# Shaping a nanobody against a bacterial zinc ribbon protein

The target is a bacterial zinc ribbon domain-containing protein, possibly just one domain of it.

Target sequence: MSTNTATCESCSMPIETGRYCEYCTDEYGALQDFDTRFAAMVSWQQRSNPGQSRAEAEAQTREFMSGMPAWRDHPALR

The binder is a 120-residue nanobody, numbered sequentially rather than by an antibody scheme.

Starting sequence: QVQLVESGGGVVQPGRSLRLSCAASGFTGIIGYMGWYRQAPGKQRELVASISIFPDSINYADSVKGRFTISRDNSKNTMYLQMNSLKPEDTAVYYCATAGSGSYDGELYWGQGTQVTVSS

The two are predicted to dock like this:
């Protein structure tokens, strides 16, 4: 039997309910704004890839976010 | 199309080691989450270990902490599970699962599974 496990529309982490994981939402359960999420994701990208320059981490983060439903139409990714 | 290719399963005696590999291909973006899950006959599939970028974290099921180590090679989109001190209770089909951008589909992608059997 296949088991479907939904994933966060902002960051792709597995989730049990809703559209977004707790990392990507504020205290009210709403998706955080783009600048907040971008900054956090760049930080996480740098920790996962310590040899990466800041500019490379930002480019990879933009590429990742451009492929996610929450962000792909966001003006900052034009 | 997204493909996950698992390898490294087999039959081993208790106390021995195995290393599983999962190679992901066909993503048009960046893989943000990779995990190993297992399912024994008659039981529910359970998370064994996961590694993610967003957040930057590694997680293990309590039953494997200290014995199993997950790692990934970001340049190859490949994930590994080093399984040491194997026990009969680790016998299961092991599945890799991933999610990421570009080929986003709302659900995890799954491999076909590789059998691990630990018996004397």
């Amino acid at each position: 039997m296949s088991t479907n496990t939904a994933t966060c529309e902002s960051c792709s982490m597995p989730i049990e309910t809703g559209r977004y994981c707790e990392y990507c939402t504020d205290e009210y359960g709403a998706l955080q704004d783009f600048d907040t999420r971008f900054a956090a994701m760049v930080s996480w990208q740098q920790r996962s890839n310590p040899g990466q320059s800041r500019a490379e981490a930002e480019a990879q983060t933009r590429e990742f976010m451009s492929g996610m439903p929450a962000w792909r139409d966001h003006p900052a990714l034009r | 199309q997204v493909q996950l290719v698992e390898s490294g399963g087999g039959v081993v005696q208790p106390g021995r080691s195995l290393r599983l590999s999962c190679a992901a291909s066909g993503f048009t973006g960046i893989i943000g989450y990779m995990g190993w899950y297992r399912q024994a006959p008659g039981k529910q599939r359970e998370l064994v270990a996961s590694i993610s970028i967003f957040p930057d974290s590694i997680n293990y099921a309590d039953s494997v902490k200290g014995r199993f180590t997950i790692s990934r090679d970001n340049s190859k989109n490949t994930m590994y599970l080093q399984m040491n001190s194997l026990k009969p209770e680790d016998t299961a089909v092991y599945y890799c699962a991933t999610a990421g951008s570009g080929s986003y589909d709302g659900e995890l992608y799954w491999g076909q599974g590789t059998q691990v059997t630990v018996s004397s």

The site on the target combines an N-terminal loop, from N4 to P14, with a helical surface that includes Y23, M41, W44, R47 and F64. All structures and binding effects here are computed predictions, not laboratory measurements. Each mutant is built on, and compared with, the best design so far, called the working design.

## 1. D56F

Binder D56, in CDR2, lies against target W44, forms a salt bridge with R47 and hydrogen-bonds to S48. With D56F, predicted binding is greatly diminished.

The mutant cannot be placed reliably on the target, so its contacts are unknown. Phenylalanine can make neither polar interaction, a plausible cause. D56 stays.

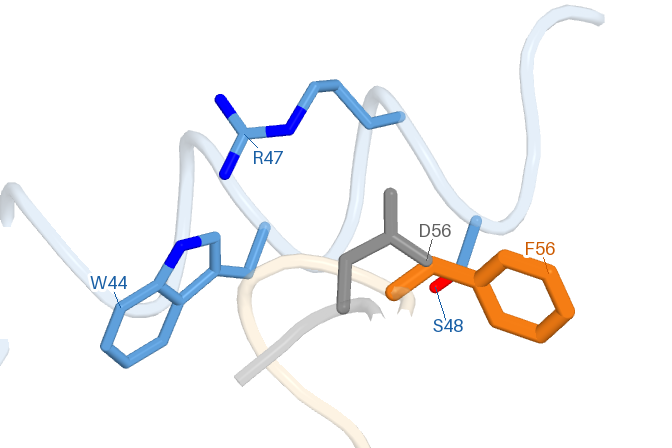
D56F laid onto the earlier pose, with the old side chain gray, the new one orange and target W44, R47 and S48 blue. In every panel, a dashed line is a polar contact in that particular model; a bond that most other predictions lack is treated as absent in the text.

## 2. Y33F, G100S and E107N

Binder Y33 rests on target M13 and P14, G100 grazes S12, F64 and M68, and E107 touches N4. The binder carrying Y33F, G100S and E107N roughly matches the working design in predicted binding.

F33 keeps both partners, suggesting that the ring matters more than the hydroxyl. S100 finds no stable contact, and N107 shifts to target T5. None of the changes is kept.

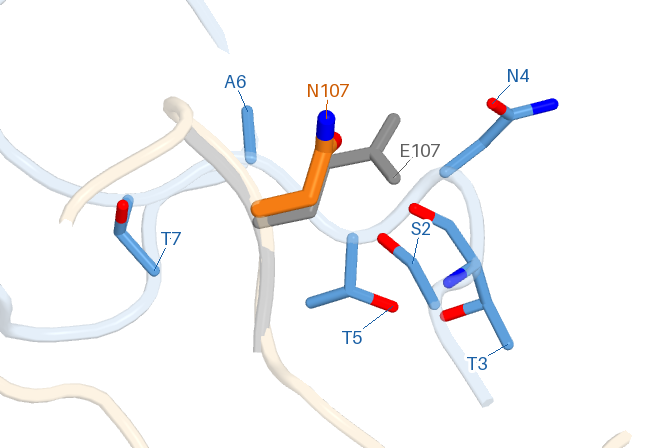
E107N beside target residues S2 to T7.

## 3. F54L

In CDR2, F54 nestles against target M41, W44 and F64. After F54L, modelled binding is worse than that of the working design.

Leucine touches target C11 and M13 instead, and binder D56 loses its salt bridge. The smaller side chain probably cannot fill the ring's hydrophobic seat, letting the loop shift. F54 stays.

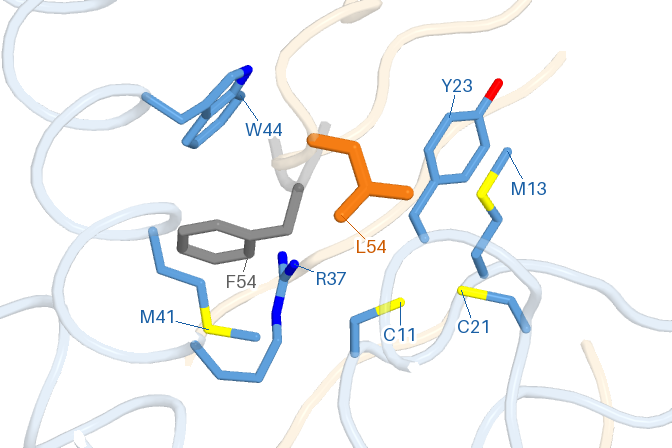
F54L among target C11, M13, M41 and W44.

## 4. E107Y

E107, in CDR3, touches only target N4. With E107Y, predicted binding is enhanced, and this mutant becomes the working design.

Tyrosine lies along target N4, T5 and A6, although binder S101 loses a hydrogen bond to the backbone of target F64. A large side chain without negative charge may suit this spot, though the added contacts need not be the cause.

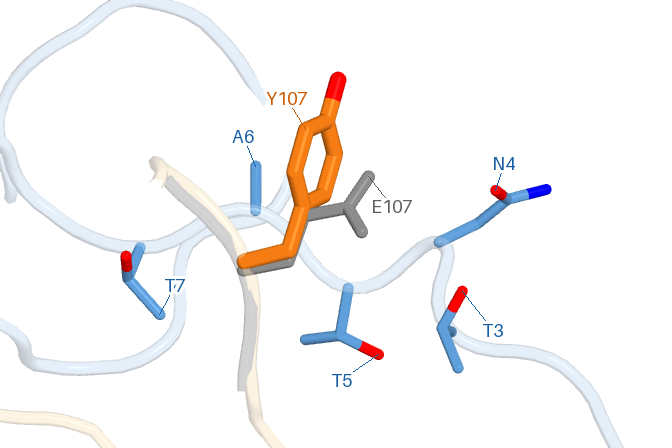
E107Y alongside target N4, T5 and A6.

## 5. S52H and P55I

Binder S52 touches target M13, while P55 sits against M13, Y23 and W44. Carrying S52H and P55I, the binder is predicted to outperform the working design, and both changes go forward.

H52 hydrogen-bonds to the backbone of target C11. Both new side chains meet C11 and M13, I55 retains Y23, and both backbones hydrogen-bond to W44. Binder F54 trades target W44 for Q45, Q60 and T61. CDR2 seems to settle into a better fit, though neither change can be credited alone.

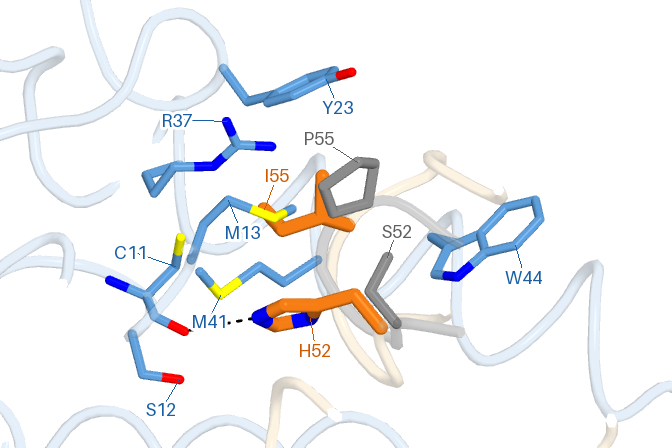
S52H and P55I with target C11, M13, Y23 and W44.

## 6. S101R

S101, in CDR3, tucks against target F64, G67 and M68. Computed binding after S101R is worse than that of the working design.

Arginine makes no lasting contact, and binder A99 loses its backbone hydrogen bond to target S12. The long, charged side chain is probably too big for serine's niche. S101 stays.

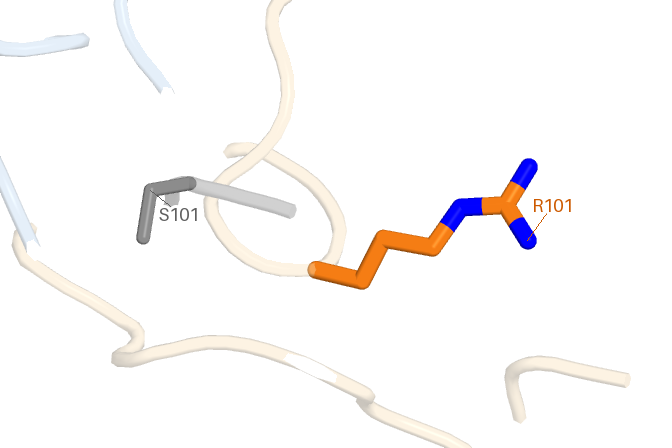
S101R, with the old binder laid onto the new pose and no target residue near enough to draw.

## 7. A99L and G106L

Both positions hydrogen-bond through their backbones, binder A99 to target S12 and G106 to target T7. With A99L and G106L, predicted binding falls steeply.

L99 touches target T7, S12 and P14, and L106 touches S12, but those hydrogen bonds vanish, as does the D56 salt bridge. Bulk at one or both positions may push CDR3 away from the target loop. Both changes are dropped.

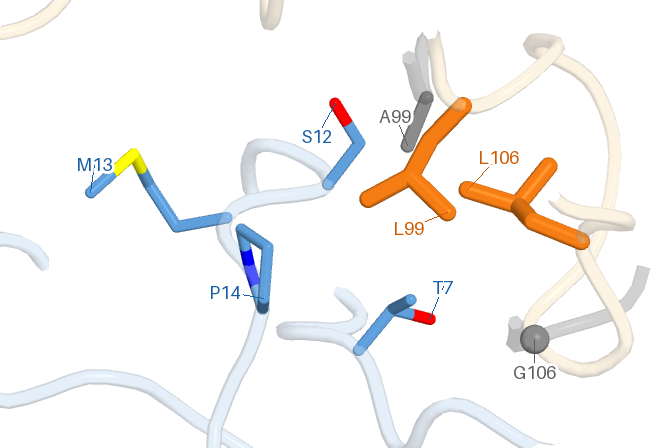
A99L and G106L near target T7, S12 and P14.

## 8. H52Y, I55V and S57M

Binder H52 and I55 share target C11 and M13, while S57 hydrogen-bonds to target Y23. The binder with H52Y, I55V and S57M underperforms the working design in modelled binding.

Y52 keeps the bond to C11, but V55 touches only W44, and M57 meets M13 and Y23 without a hydrogen bond. The backbone bonds to target W44 and the D56 salt bridge also go. These polar losses may explain the decline, and all three changes are discarded.

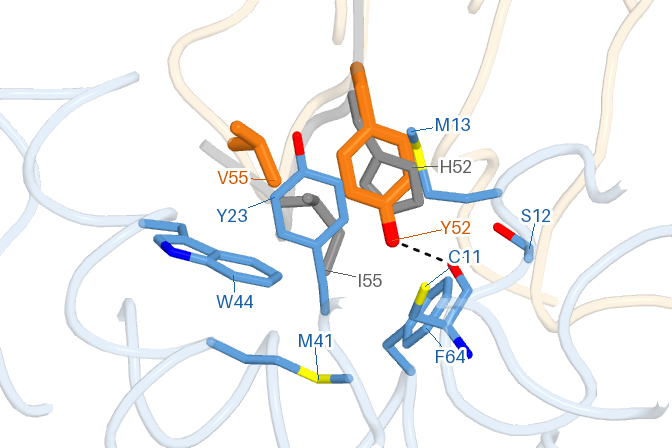
H52Y and I55V with target C11, M13, Y23 and W44.

## 9. Y107F

Binder Y107 lies along target N4, T5 and A6. After Y107F, predicted binding is on par with that of the working design.

Phenylalanine covers the same residues, so the hydroxyl appears dispensable. The working design keeps Y107.

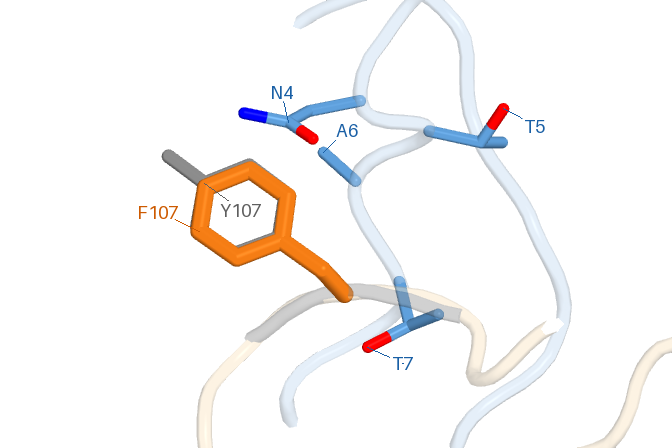
Y107F beside target N4, T5, A6 and T7.

## 10. Y107R

The same tyrosine, resting on target N4 to A6, now becomes arginine. With Y107R, expected binding is roughly preserved.

Arginine only brushes target T5 and T7, and binder G106 and L108 each lose a backbone hydrogen bond. The contacts do not explain why this costs so little, but a ring seems unnecessary here. Y107 stays.

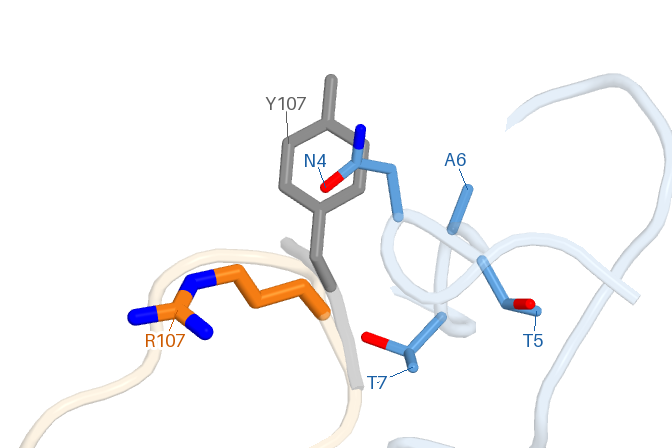
Y107R beside target N4, T5, A6 and T7.

## 11. I53S, G100S and G106N

Binder I53 only skims target W44 and Q45, G100 grazes S12, F64 and M68, and the G106 backbone hydrogen-bonds to T7. Carrying I53S, G100S and G106N, the binder outperforms the working design in predicted binding and takes its place.

The S53 backbone bonds to target Q45, N106 preserves the bonds to T7, and S100 makes little contact. Binder N74 and G102 gain hydrogen bonds to target N49 and G67, respectively, while A99 and Y104 lose theirs to S12 and T7. The loops may sit better overall, but no single change is isolated.

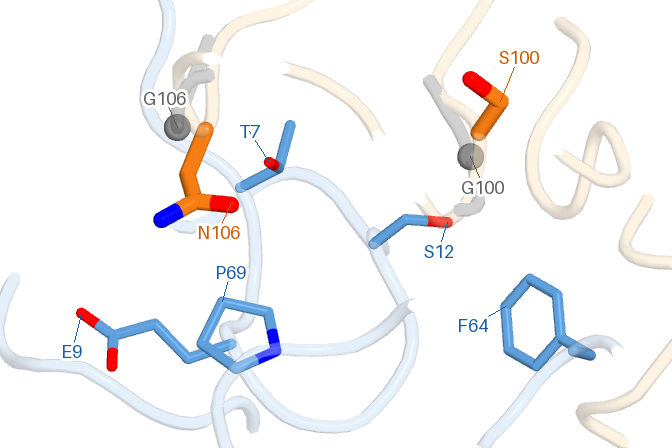
G106N and G100S with target T7, E9, S12, F64 and P69.

## 12. S101M

Binder S101 still sits against target F64, G67 and M68. Modelled binding after S101M is worse than that of the working design.

Methionine holds on to M68 alone. Since both a charged and an uncharged long side chain fare poorly, size is the likelier problem. S101 stays.

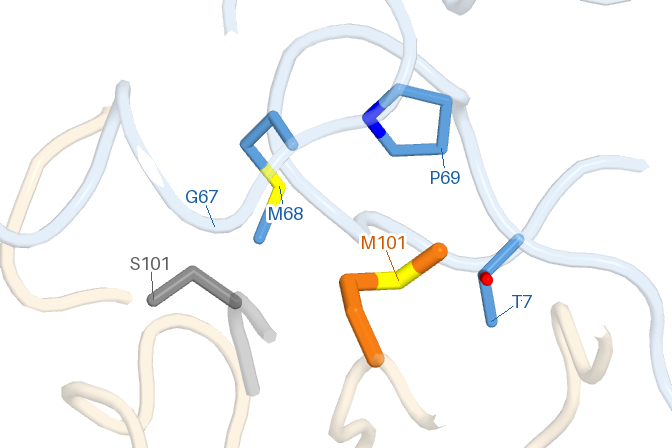
S101M near target G67, M68 and P69, with the old binder laid onto the new pose.

## 13. I55F

Binder I55 fits against target C11, M13 and Y23. With I55F, predicted binding is sharply diminished.

The ring keeps these partners and adds target C24 and M41, but its neighbors pay: H52 no longer lies against C11, D56 loses its salt bridge and S57 its hydrogen bond to Y23. An oversized residue probably distorts CDR2 even as it touches more of the target. I55 stays.

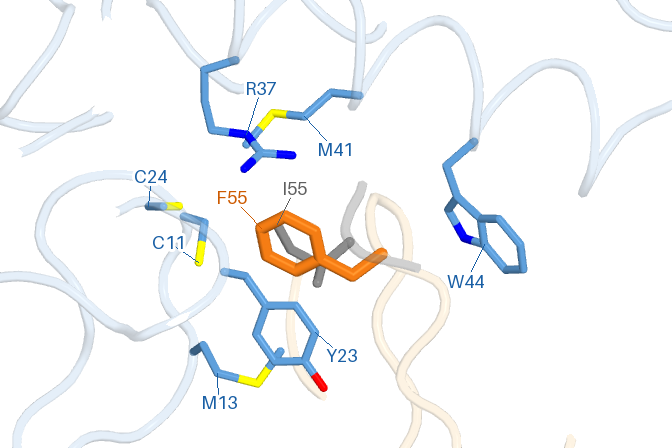
I55F among target C11, M13, Y23, C24 and M41.

## 14. H52M, F54I and S100F

Binder H52 hydrogen-bonds to target C11 and W44, F54 contacts M41, Q45, Q60, T61 and F64, and S100 skims S12 and M68. The binder with H52M, F54I and S100F is predicted to fall far short of the working design.

M52 makes neither hydrogen bond, I54 reaches only M41 and F64, and F100 hardly meets the target. The CDR2 losses are a likely cause, consistent with F54L, though the effects cannot be separated. None is kept.

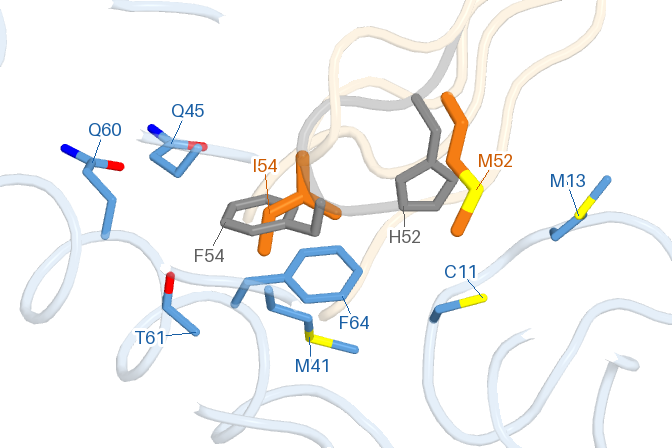
F54I and H52M with target C11, M13, M41 and F64.

## 15. H52E, I55P and Y107L

Binder H52 and I55 cover target C11 and M13, and Y107 covers N4 to A6. After H52E, I55P and Y107L, computed binding is far worse than that of the working design.

No dependable arrangement of the complex emerges, leaving no contacts to interpret. A negative charge beside target C11 and M13 may be costly, and the return to proline may add to that. The working design is unchanged.

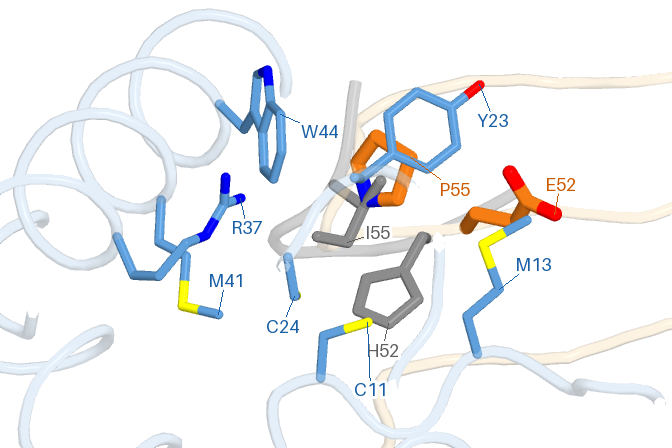
I55P and H52E with target C11, M13, Y23 and W44.

## 16. L108S

L108, in CDR3, pairs its backbone with target T5 and leans on T5, T7 and P14. With L108S, predicted binding is diminished.

Serine touches only T5 and loses the backbone bond. Leucine's nonpolar bulk probably holds the two backbones in register. L108 stays.

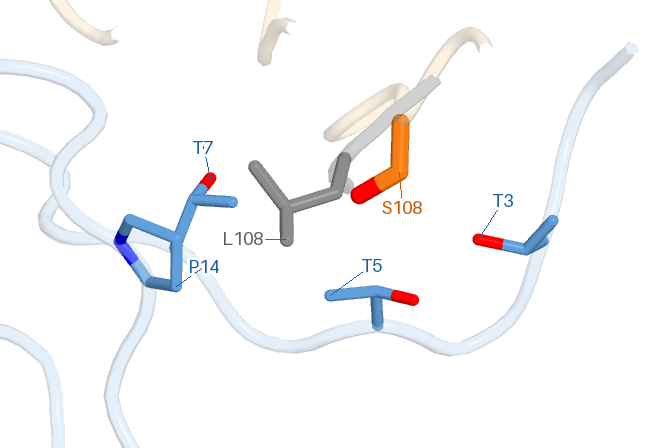
L108S beside target T3, T5, T7 and P14.

## What this target wants from a binder

The best design is mutant 11, which carries S52H, I53S, P55I, G100S, G106N and E107Y. It is predicted to bind far better than the start, with a confidently modelled interface.

Final sequence: QVQLVESGGGVVQPGRSLRLSCAASGFTGIIGYMGWYRQAPGKQRELVASIHSFIDSINYADSVKGRFTISRDNSKNTMYLQMNSLKPEDTAVYYCATASSGSYDNYLYWGQGTQVTVSS

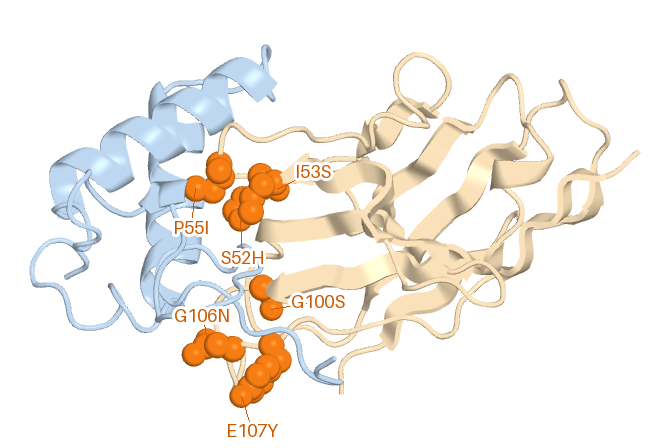
The final complex, with the target pale blue, the binder pale orange and side chains that differ from the start as orange spheres.

In CDR2, the predictions favor a closely fitted hydrophobic center with a polar rim. That means aromatic F54 against target M41 and F64, with hydrogen-bonding H52 and medium-sized, aliphatic I55 over target C11 and M13. Around them, acidic D56 pairs with target R47, and the S57 hydroxyl with Y23.

In CDR3, they favor backbone pairing from binder positions 106 and 108 to target T7 and T5, supported by leucine at 108, and a small residue at 101. Position 107 is permissive, with tyrosine, phenylalanine and arginine faring alike.

The predictions argue against shrinking F54 or L108, putting phenylalanine at 55 or 56, lengthening 101, or placing leucines at 99 and 106 together. Extra contact seems a poor trade when it breaks the polar interactions nearby.